The target is the transport-associated protein from Planctomycetaceae bacterium.

Target sequence: MTIREDRVDLADEIQTALQLNPYLTRNGVRCETKQGCVTLHGEVNSFFQKQMATETLRKLRGIEEIDNQLTVNWE

Starting nanobody, numbered sequentially along its chain: QVQLQESGGGLVQAGGSLRLSCATSTHLDSDWEVAWFRQAPGKEREFVAVLLLIGDITDYANSVKNRFTISRDNAKNTVYLQMNSLKPEDTAVYYCAAQDVSDFQPGGRSIVNWGQGTQVTVSS

A model of the two together, with the target as the first chain:
């Protein structure tokens, strides 16, 4: 089945958007979705990258809340 | 390469306030972020606060939220950490650090510039 119109389509959109963002592709950012709430996990190398993850998701439809739990590793 | 120098540390009673300064050797433009970290004896260095210079966006560790405020004064090339309602648990060496976030390479990371640290001691 390739037709998508539910929460599965949103999760795929999120994963694709994060994978295509050049600032995020090498940091192992993961997401969990639950009833329109998205939680981000993993490590990034700067606060700028952490903000970019949130901004990437803000461009998508169907997200009610973003809980950015990324940790920033300055080493 | 940017040099960072912390100042403003000292001994203070619990409930008191201190303001730390992080002077930078050159002006930092909007491509930079500046953060404060701290390290208590026998513990790993931990994040305290960060200021992303594009848009002056800030974030804080949960343990210091609503008590500490990071800010800057561009005219003085200085980033501040205002620490209020200090607790003995805040006792640590405080470091400022900065990195240029426009200069990422594939698989790599920007060079982080660290200060030498300033001691904060909070007594009961």
């Amino acid at each position: 089945m390739t037709i998508r119109e539910d929460r599965v389509d949103l999760a795929d959109e999120i994963q694709t958007a994060l994978q295509l963002n050049p600032y995020l592709t090498r940091n192992g950012v993961r997401c969990e979705t639950k009833q329109g709430c998205v939680t981000l996990h993993g490590e990034v190398n700067s606060f700028f990258q952490k903000q970019m993850a949130t901004e990437t998701l803000r461009k998508l439809r169907g997200i009610e809340e973003i809980d950015n739990q990324l940790t920033v590793n300055w080493e | 390469q940017v040099q960072l120098q912390e100042s403003g540390g000292g001994l203070v009673q619990a409930g008191g306030s201190l303001r730390l300064s992080c002077a930078t050797s050159t002006h930092l433009d909007s491509d930079w972020e500046v953060a404060w970290f701290r390290q208590a004896p026998g513990k790993e260095r931990e994040f305290v606060a960060v200021l992303l210079l594009i848009g002056d966006i800030t974030d804080y560790a949960n343990s210091v939220k609503n008590r500490f405020t990071i800010s800057r004064d561009n005219a003085k090339n200085t980033v501040y950490l205002q620490m209020n309602s200090l607790k003995p648990e805040d006792t640590a060496v405080y470091y400022c650090a900065a990195q240029d976030v426009s200069d990422f390479q594939p698989g790599g990371r920007s060079i982080v510039n660290w200060g030498q640290g300033t001691q904060v001691t909070v007594s009961s």

Every structure and binding outcome here is a computed prediction, not a measurement.

## Variant 1: E33V

The starting nanobody is our first working design. Its E33, in CDR1, rests against target S46, F47 and W74 and hydrogen-bonds to the backbone of target F47 and F48. Is the E33V variant predicted to be worse at binding than the working design?

Result: Yes, it is worse, so E33 stays. The model cannot place this variant reliably. Glutamate probably accepts hydrogen bonds from backbone NH groups exposed at the start of a target helix, which valine cannot do.

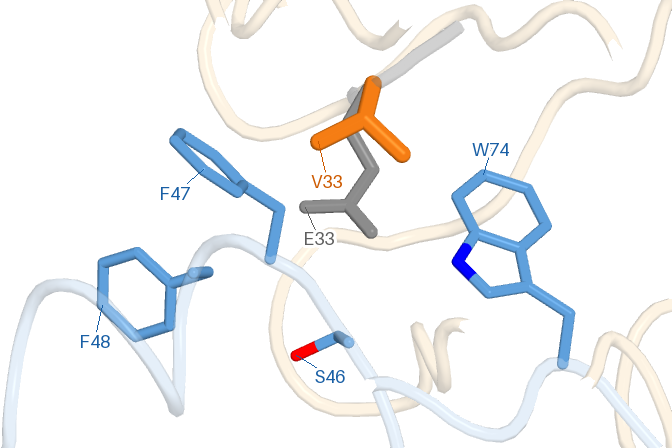
E33V laid onto the earlier design's pose, with the old side chain gray, the new one orange, and target S46, F47, F48 and W74 blue. The close-ups each come from a single predicted structure, whose polar contacts are dashed; the description keeps to bonds found in a majority of the models.

## Variant 2: F104L

In the binder's CDR3, F104 lies against target N45, S46 and Q49. Does F104L give better predicted affinity than the working design has?

Result: No, about equal affinity, and F104 is retained. Leucine keeps only the contact with target Q49, suggesting that the ring's wider reach adds little.

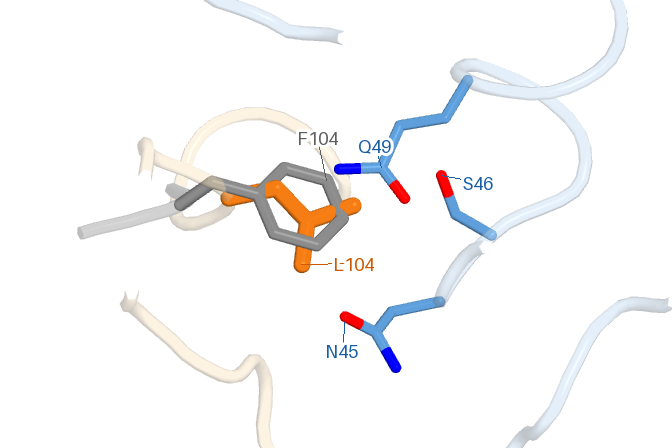
F104L beside target N45, S46 and Q49.

## Variant 3: E33P

E33P puts proline in place of the glutamate that bonds to the backbone of target F47 and F48. Compared with the working design, can you tell whether modelled binding has improved?

Result: No, binding has declined, and the mutation is dropped. No dependable pose emerges. Proline's side chain cannot accept hydrogen bonds, and its ring may also distort CDR1.

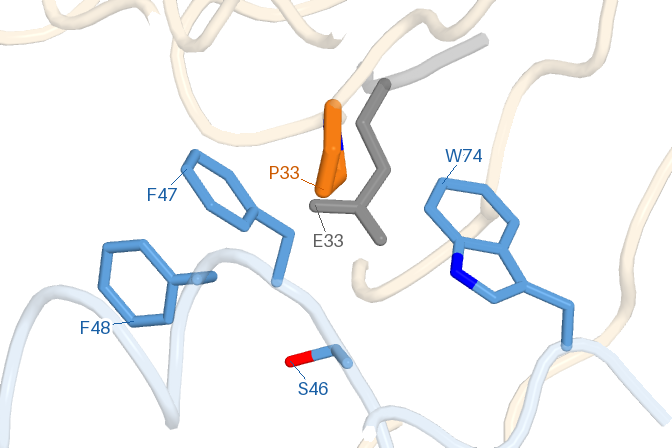
E33P with target S46, F47, F48 and W74.

## Variant 4: A98H+Q99F+G107Q

In CDR3, Q99 hydrogen-bonds to the backbone of target N45 and leans on target W74. Binder A98 grazes that tryptophan, and binder G107 grazes target R26. Claim: A98H+Q99F+G107Q is a better predicted binder than the working design. Agree or disagree?

Result: Disagree; it binds worse in the model and is discarded. H98 still grazes target W74, Q107 has no lasting contact, and F99 trades the glutamine's contacts for target S46. Binder F104 loses that serine, while binder S110 gains a hydrogen bond to the backbone of target N45. A ring at 99 may unsettle the loop, but no single mutation can be blamed.

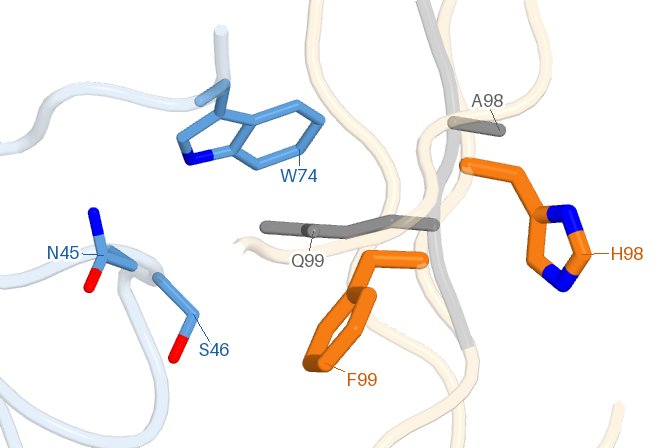
Q99F and A98H near target N45, S46 and W74.

## Variant 5: E33Y

E33Y brings an aromatic ring to the spot where glutamate meets target S46, F47, F48 and W74. Is this variant expected to bind worse than the working design?

Result: Yes, far worse, and the working design stands. The variant's placement is uncertain. Tyrosine lacks the carboxylate and is probably too large for this space.

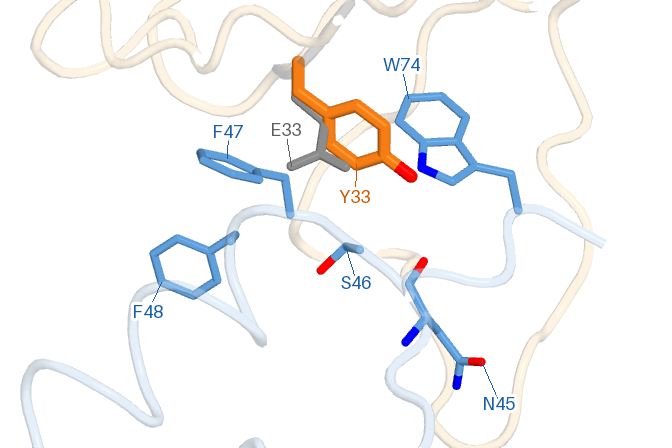
E33Y laid onto the earlier design's pose, with target N45, S46, F47, F48 and W74.

## Variant 6: D59N

D59, in CDR2, touches target F47 and forms a salt bridge with target K50. Does D59N give better computed affinity than the working design has?

Result: No, about equal affinity, so D59 remains. The neutral asparagine makes no persistent contact with the target. The salt bridge therefore seems to be worth little, as is common for charge pairs exposed to water.

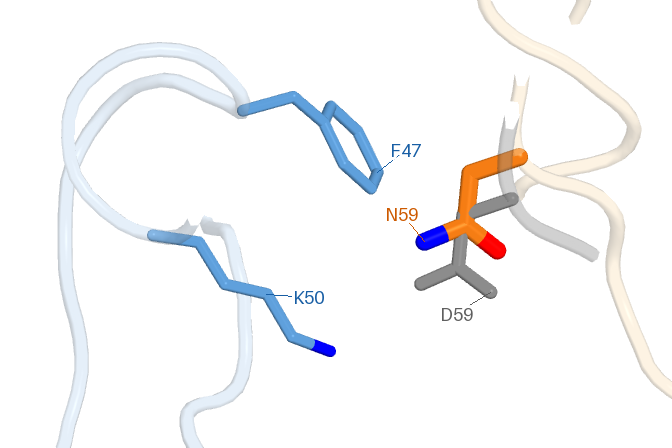
D59N beside target F47 and K50.

## Variant 7: Q99W

Q99W replaces the glutamine that reaches the backbone of target N45 and lies against target W74. Would you say predicted binding has improved over the working design?

Result: No, binding has declined sharply, and Q99 stays. The model finds no convincing arrangement of the complex. A large, rigid ring probably does not fit where the slender glutamine sits.

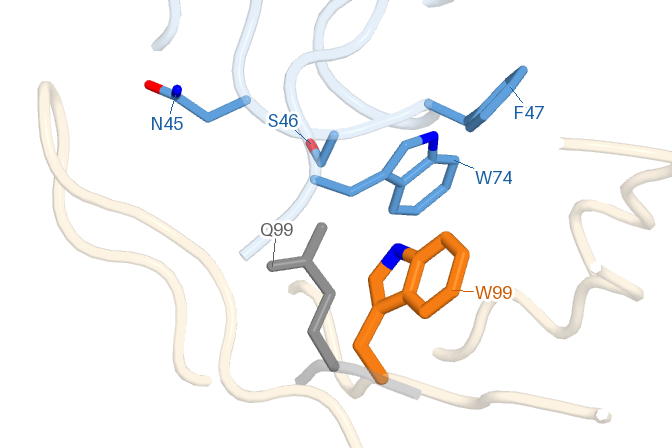
Q99W with target N45, S46, F47 and W74.

## Variant 8: V50I+Q99L+V112W

Binder V50, in CDR2, touches target F47. In CDR3, Q99 and V112 touch target W74, and Q99 also bonds to target N45. Claim: V50I+Q99L+V112W is predicted to bind better than the working design. Agree or disagree?

Result: Disagree; it's about equal, and none of the mutations is kept. I50 still meets target F47 and W112 target W74, while L99 shifts to target S46. Binder E33, A35 and A97 lose target W74, but binder S110 now touches target N45 and hydrogen-bonds to its backbone. Gains may be offsetting losses, and in this combination the glutamine's hydrogen bond appears dispensable.

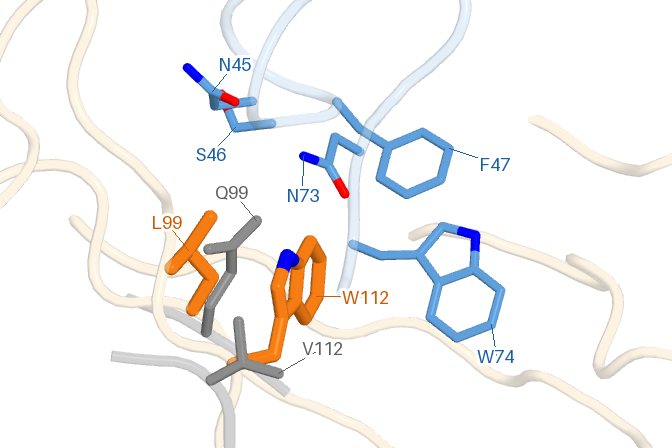
Q99L and V112W with target N45, S46, F47, N73 and W74.

## Variant 9: L52W

L52, in CDR2, nestles against F47 and F48 on the target helix. Is the L52W variant worse at binding than the working design, according to the model?

Result: Yes, it is worse, so leucine stays. Without a trustworthy pose, the reason is a guess: tryptophan is hydrophobic enough for these phenylalanines but may be too bulky to fit against them.

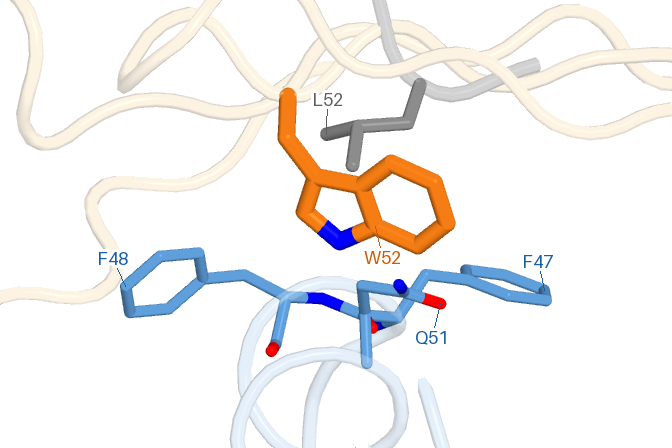
L52W beside target F47, F48 and Q51.

## Variant 10: E33L+A35V+D59E

Binder E33 bonds to the target helix backbone, its CDR1 neighbour A35 touches target W74, and binder D59 pairs with target K50. Does E33L+A35V+D59E give better predicted affinity than the working design has?

Result: No, far poorer affinity, and the set is dropped. The new contacts cannot be read with confidence. Losing E33 is a likely cause, given the single mutations there, though the other changes may contribute.

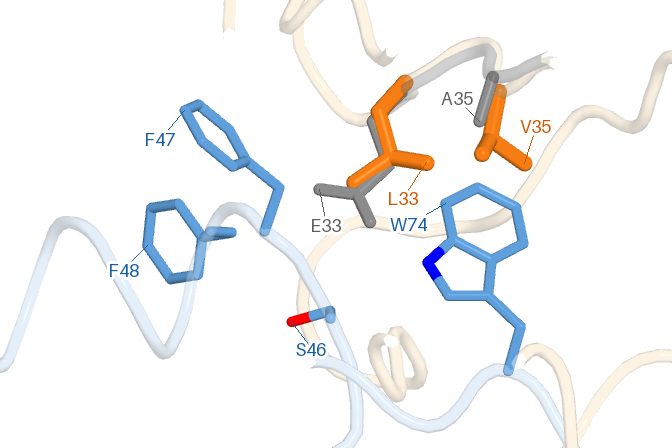
E33L and A35V laid onto the earlier design's pose, with target S46, F47, F48 and W74.

## Variant 11: A35G

A35G removes the methyl group with which binder A35 meets target W74. Compared with the working design, can you tell whether computed binding has improved?

Result: No, binding is on a par, and A35 is retained. Glycine only brushes the tryptophan, so the methyl contact seems minor.

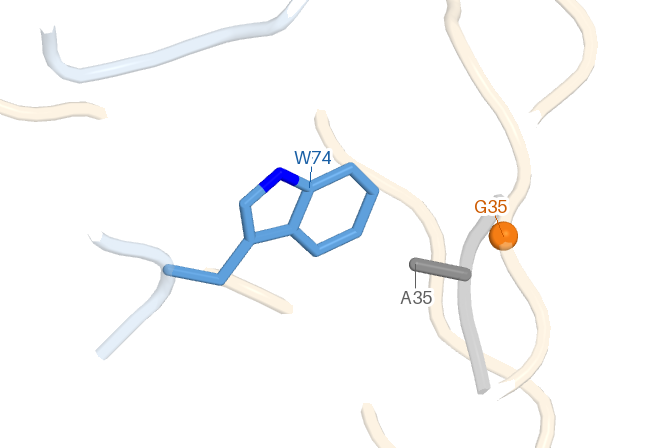
A35G next to target W74.

## Variant 12: E33Q+V101I+G107W

Binder E33 bonds to the backbone of target F47 and F48. In CDR3, V101 rests on target F48 and G107 skims target R26. Claim: E33Q+V101I+G107W is a better modelled binder than the working design. Agree or disagree?

Result: Disagree; it is predicted to bind worse and is set aside. No reliable pose is found. Glutamine keeps glutamate's shape without its charge, hinting that the charge matters, but the accompanying mutations prevent a firm conclusion.

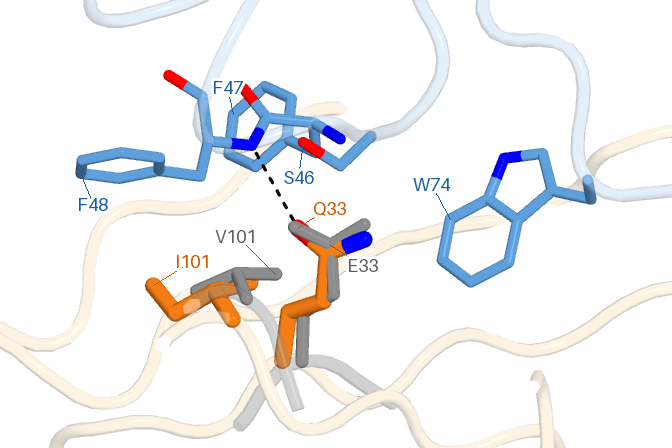
E33Q and V101I with target S46, F47, F48 and W74.

## Variant 13: E33N

E33N offers a small polar amide where glutamate reaches the backbone of target F47 and F48. Is this variant predicted to bind worse than the working design?

Result: Yes, far worse, and E33 stays. The model cannot settle on a pose. Polarity alone seems insufficient, since asparagine can form hydrogen bonds but has neither glutamate's reach nor its charge.

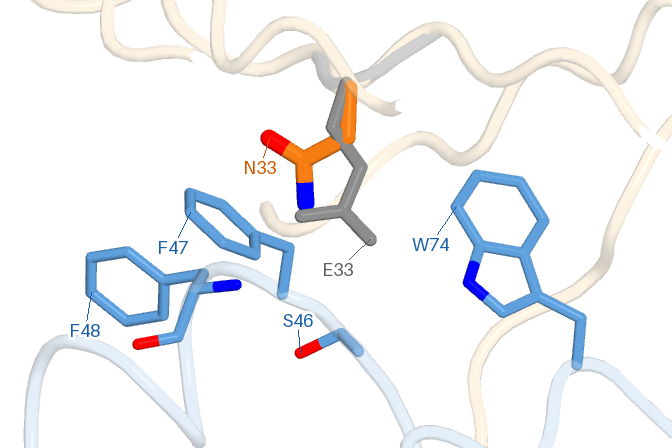
E33N laid onto the earlier design's pose, with target S46, F47, F48 and W74.

## Variant 14: L52Y

L52Y sets a phenol ring where leucine contacts target F47 and F48. Does it give better expected affinity than the working design has?

Result: No, poorer affinity, so L52 remains. The geometry of this complex is uncertain. Taken with L52W, the outcome suggests that a compact aliphatic side chain fits here better than a broad, flat ring.

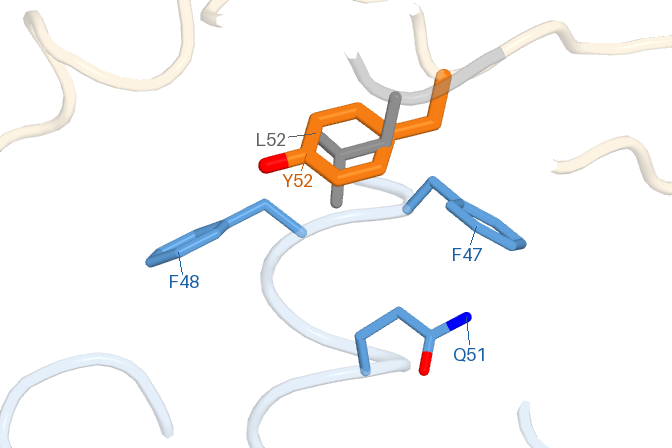
L52Y beside target F47, F48 and Q51.

## Variant 15: R109E

R109, in CDR3, lies along target N45 and E75, and R109E reverses its charge. Would you say modelled binding has improved over the working design?

Result: No, binding is on a par, and R109 is kept. The glutamate has no stable contact with the target. Despite its acidic neighbour, the arginine apparently contributes little.

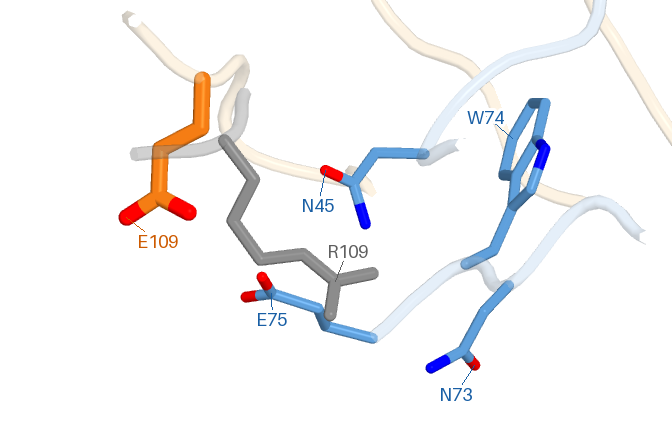
R109E with target N45, N73, W74 and E75.

## Variant 16: V101W

Binder V101 presents a small hydrophobic side chain to target F48. Claim: V101W is a better predicted binder than the working design. Agree or disagree?

Result: Agree, it binds better in the model and becomes the working design. W101 has the same partner, target F48, and its broad ring probably covers more of that phenylalanine. Position 101 seems to have room for bulk that positions 52 and 99 lack.

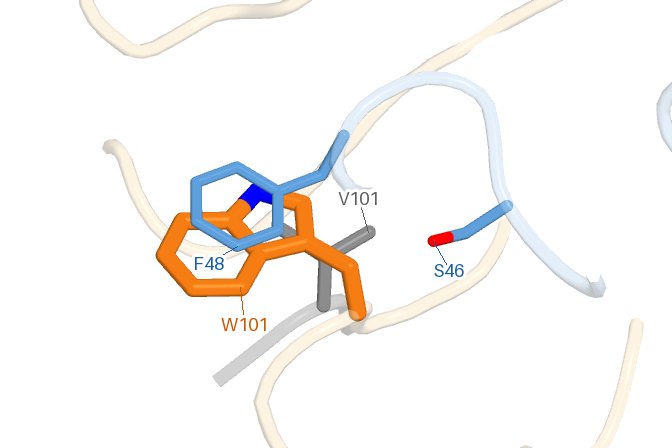
V101W beside target S46 and F48.

## Variant 17: I57V+W101R+G108S

In the working design, I57 of CDR2 touches target F47 and Q51. In CDR3, W101 lies on target F48, and the backbone of G108 hydrogen-bonds to target N45. Is I57V+W101R+G108S predicted to be worse at binding than this design?

Result: Yes, it is worse, and the working design keeps V101W alone. V57 holds target F47 but loses target Q51, R101 still reaches target F48, and S108 makes no lasting contact. Arginine may be a poorer cover for phenylalanine, although the losses at binder 57 and 108 could also explain the decline.

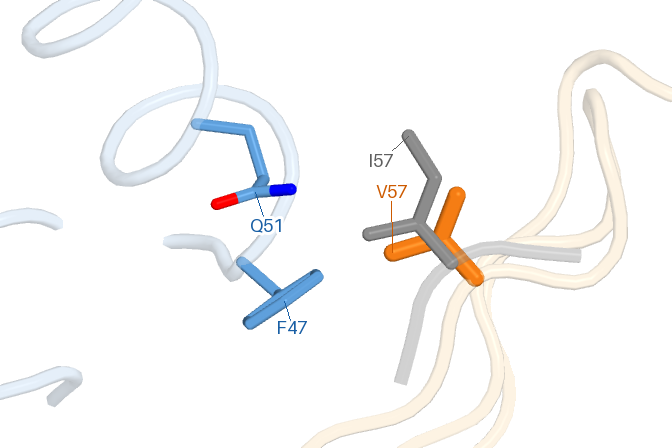
I57V beside target F47 and Q51.

## Variant 18: D103R+Q105G+P106Y

D103, Q105 and P106 sit in CDR3, none in regular contact with the target. Does D103R+Q105G+P106Y give better predicted affinity than the working design has?

Result: Yes, better affinity, and all three mutations are carried forward. Y106 lies against target P22, and their backbones share a hydrogen bond. G105 skims target P22 and Y23, while R103 finds no steady partner. Binder W101 now also reaches target Y23, whereas binder D59 loses its salt bridge to target K50 and binder R109 leaves target E75. Removing a proline and adding a glycine may let CDR3 settle against this target loop, but no variant separates the mutations' effects.

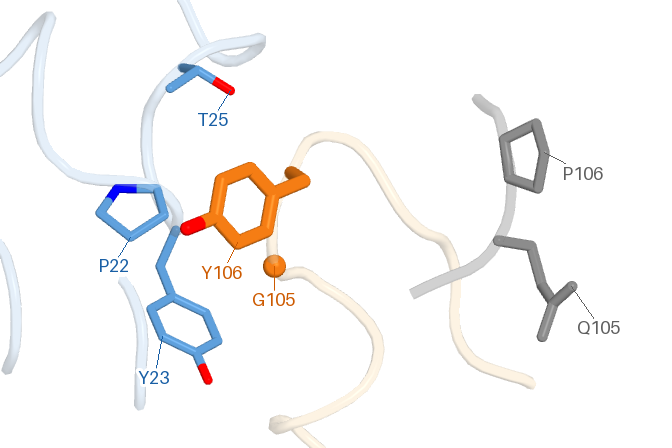
P106Y and Q105G, with the old binder laid onto the new pose, near target P22, Y23 and T25.

## What this target wants

The best design overall is V101W+D103R+Q105G+P106Y. It is predicted to bind far better than the starting nanobody, with moderate confidence in the modelled interface.

Final sequence: QVQLQESGGGLVQAGGSLRLSCATSTHLDSDWEVAWFRQAPGKEREFVAVLLLIGDITDYANSVKNRFTISRDNAKNTVYLQMNSLKPEDTAVYYCAAQDWSRFGYGGRSIVNWGQGTQVTVSS

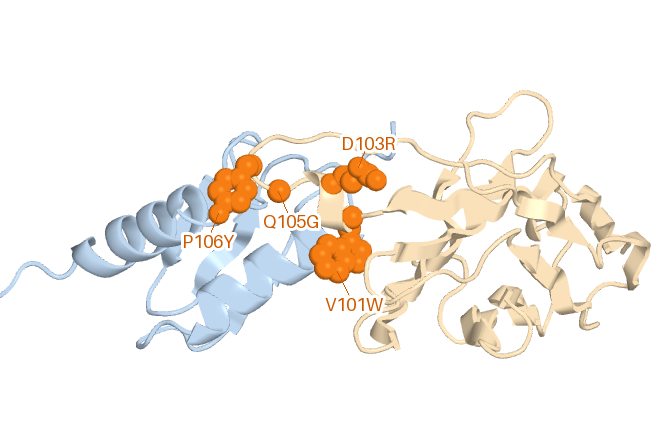
The whole final complex, with the target pale blue, the binder pale orange, and side chains that differ from the start as orange spheres.

The predictions favor a binder that grips the start of the target helix, at F47 and F48, and surrounds target W74. Their clearest preference is for glutamate at binder position 33, whose length and charge appear suited to the helix backbone. Binder V50, L52 and I57 supply aliphatic packing around target F47, while binder A35, F37, A97, Q99 and V112 line target W74.

The predicted gains come from CDR3. They favor tryptophan at 101 against target F48, and a loop that reaches target P22 and Y23, as it does with binder R103, G105 and Y106 together.

The changes to avoid, by these predictions, are replacing binder E33 and putting large aromatics at binder 52 or 99. The charges at binder 59 and 109, the methyl at 35 and the ring at 104 seem to matter much less: each touches the target in the starting model, yet each can be given up with little change in predicted binding.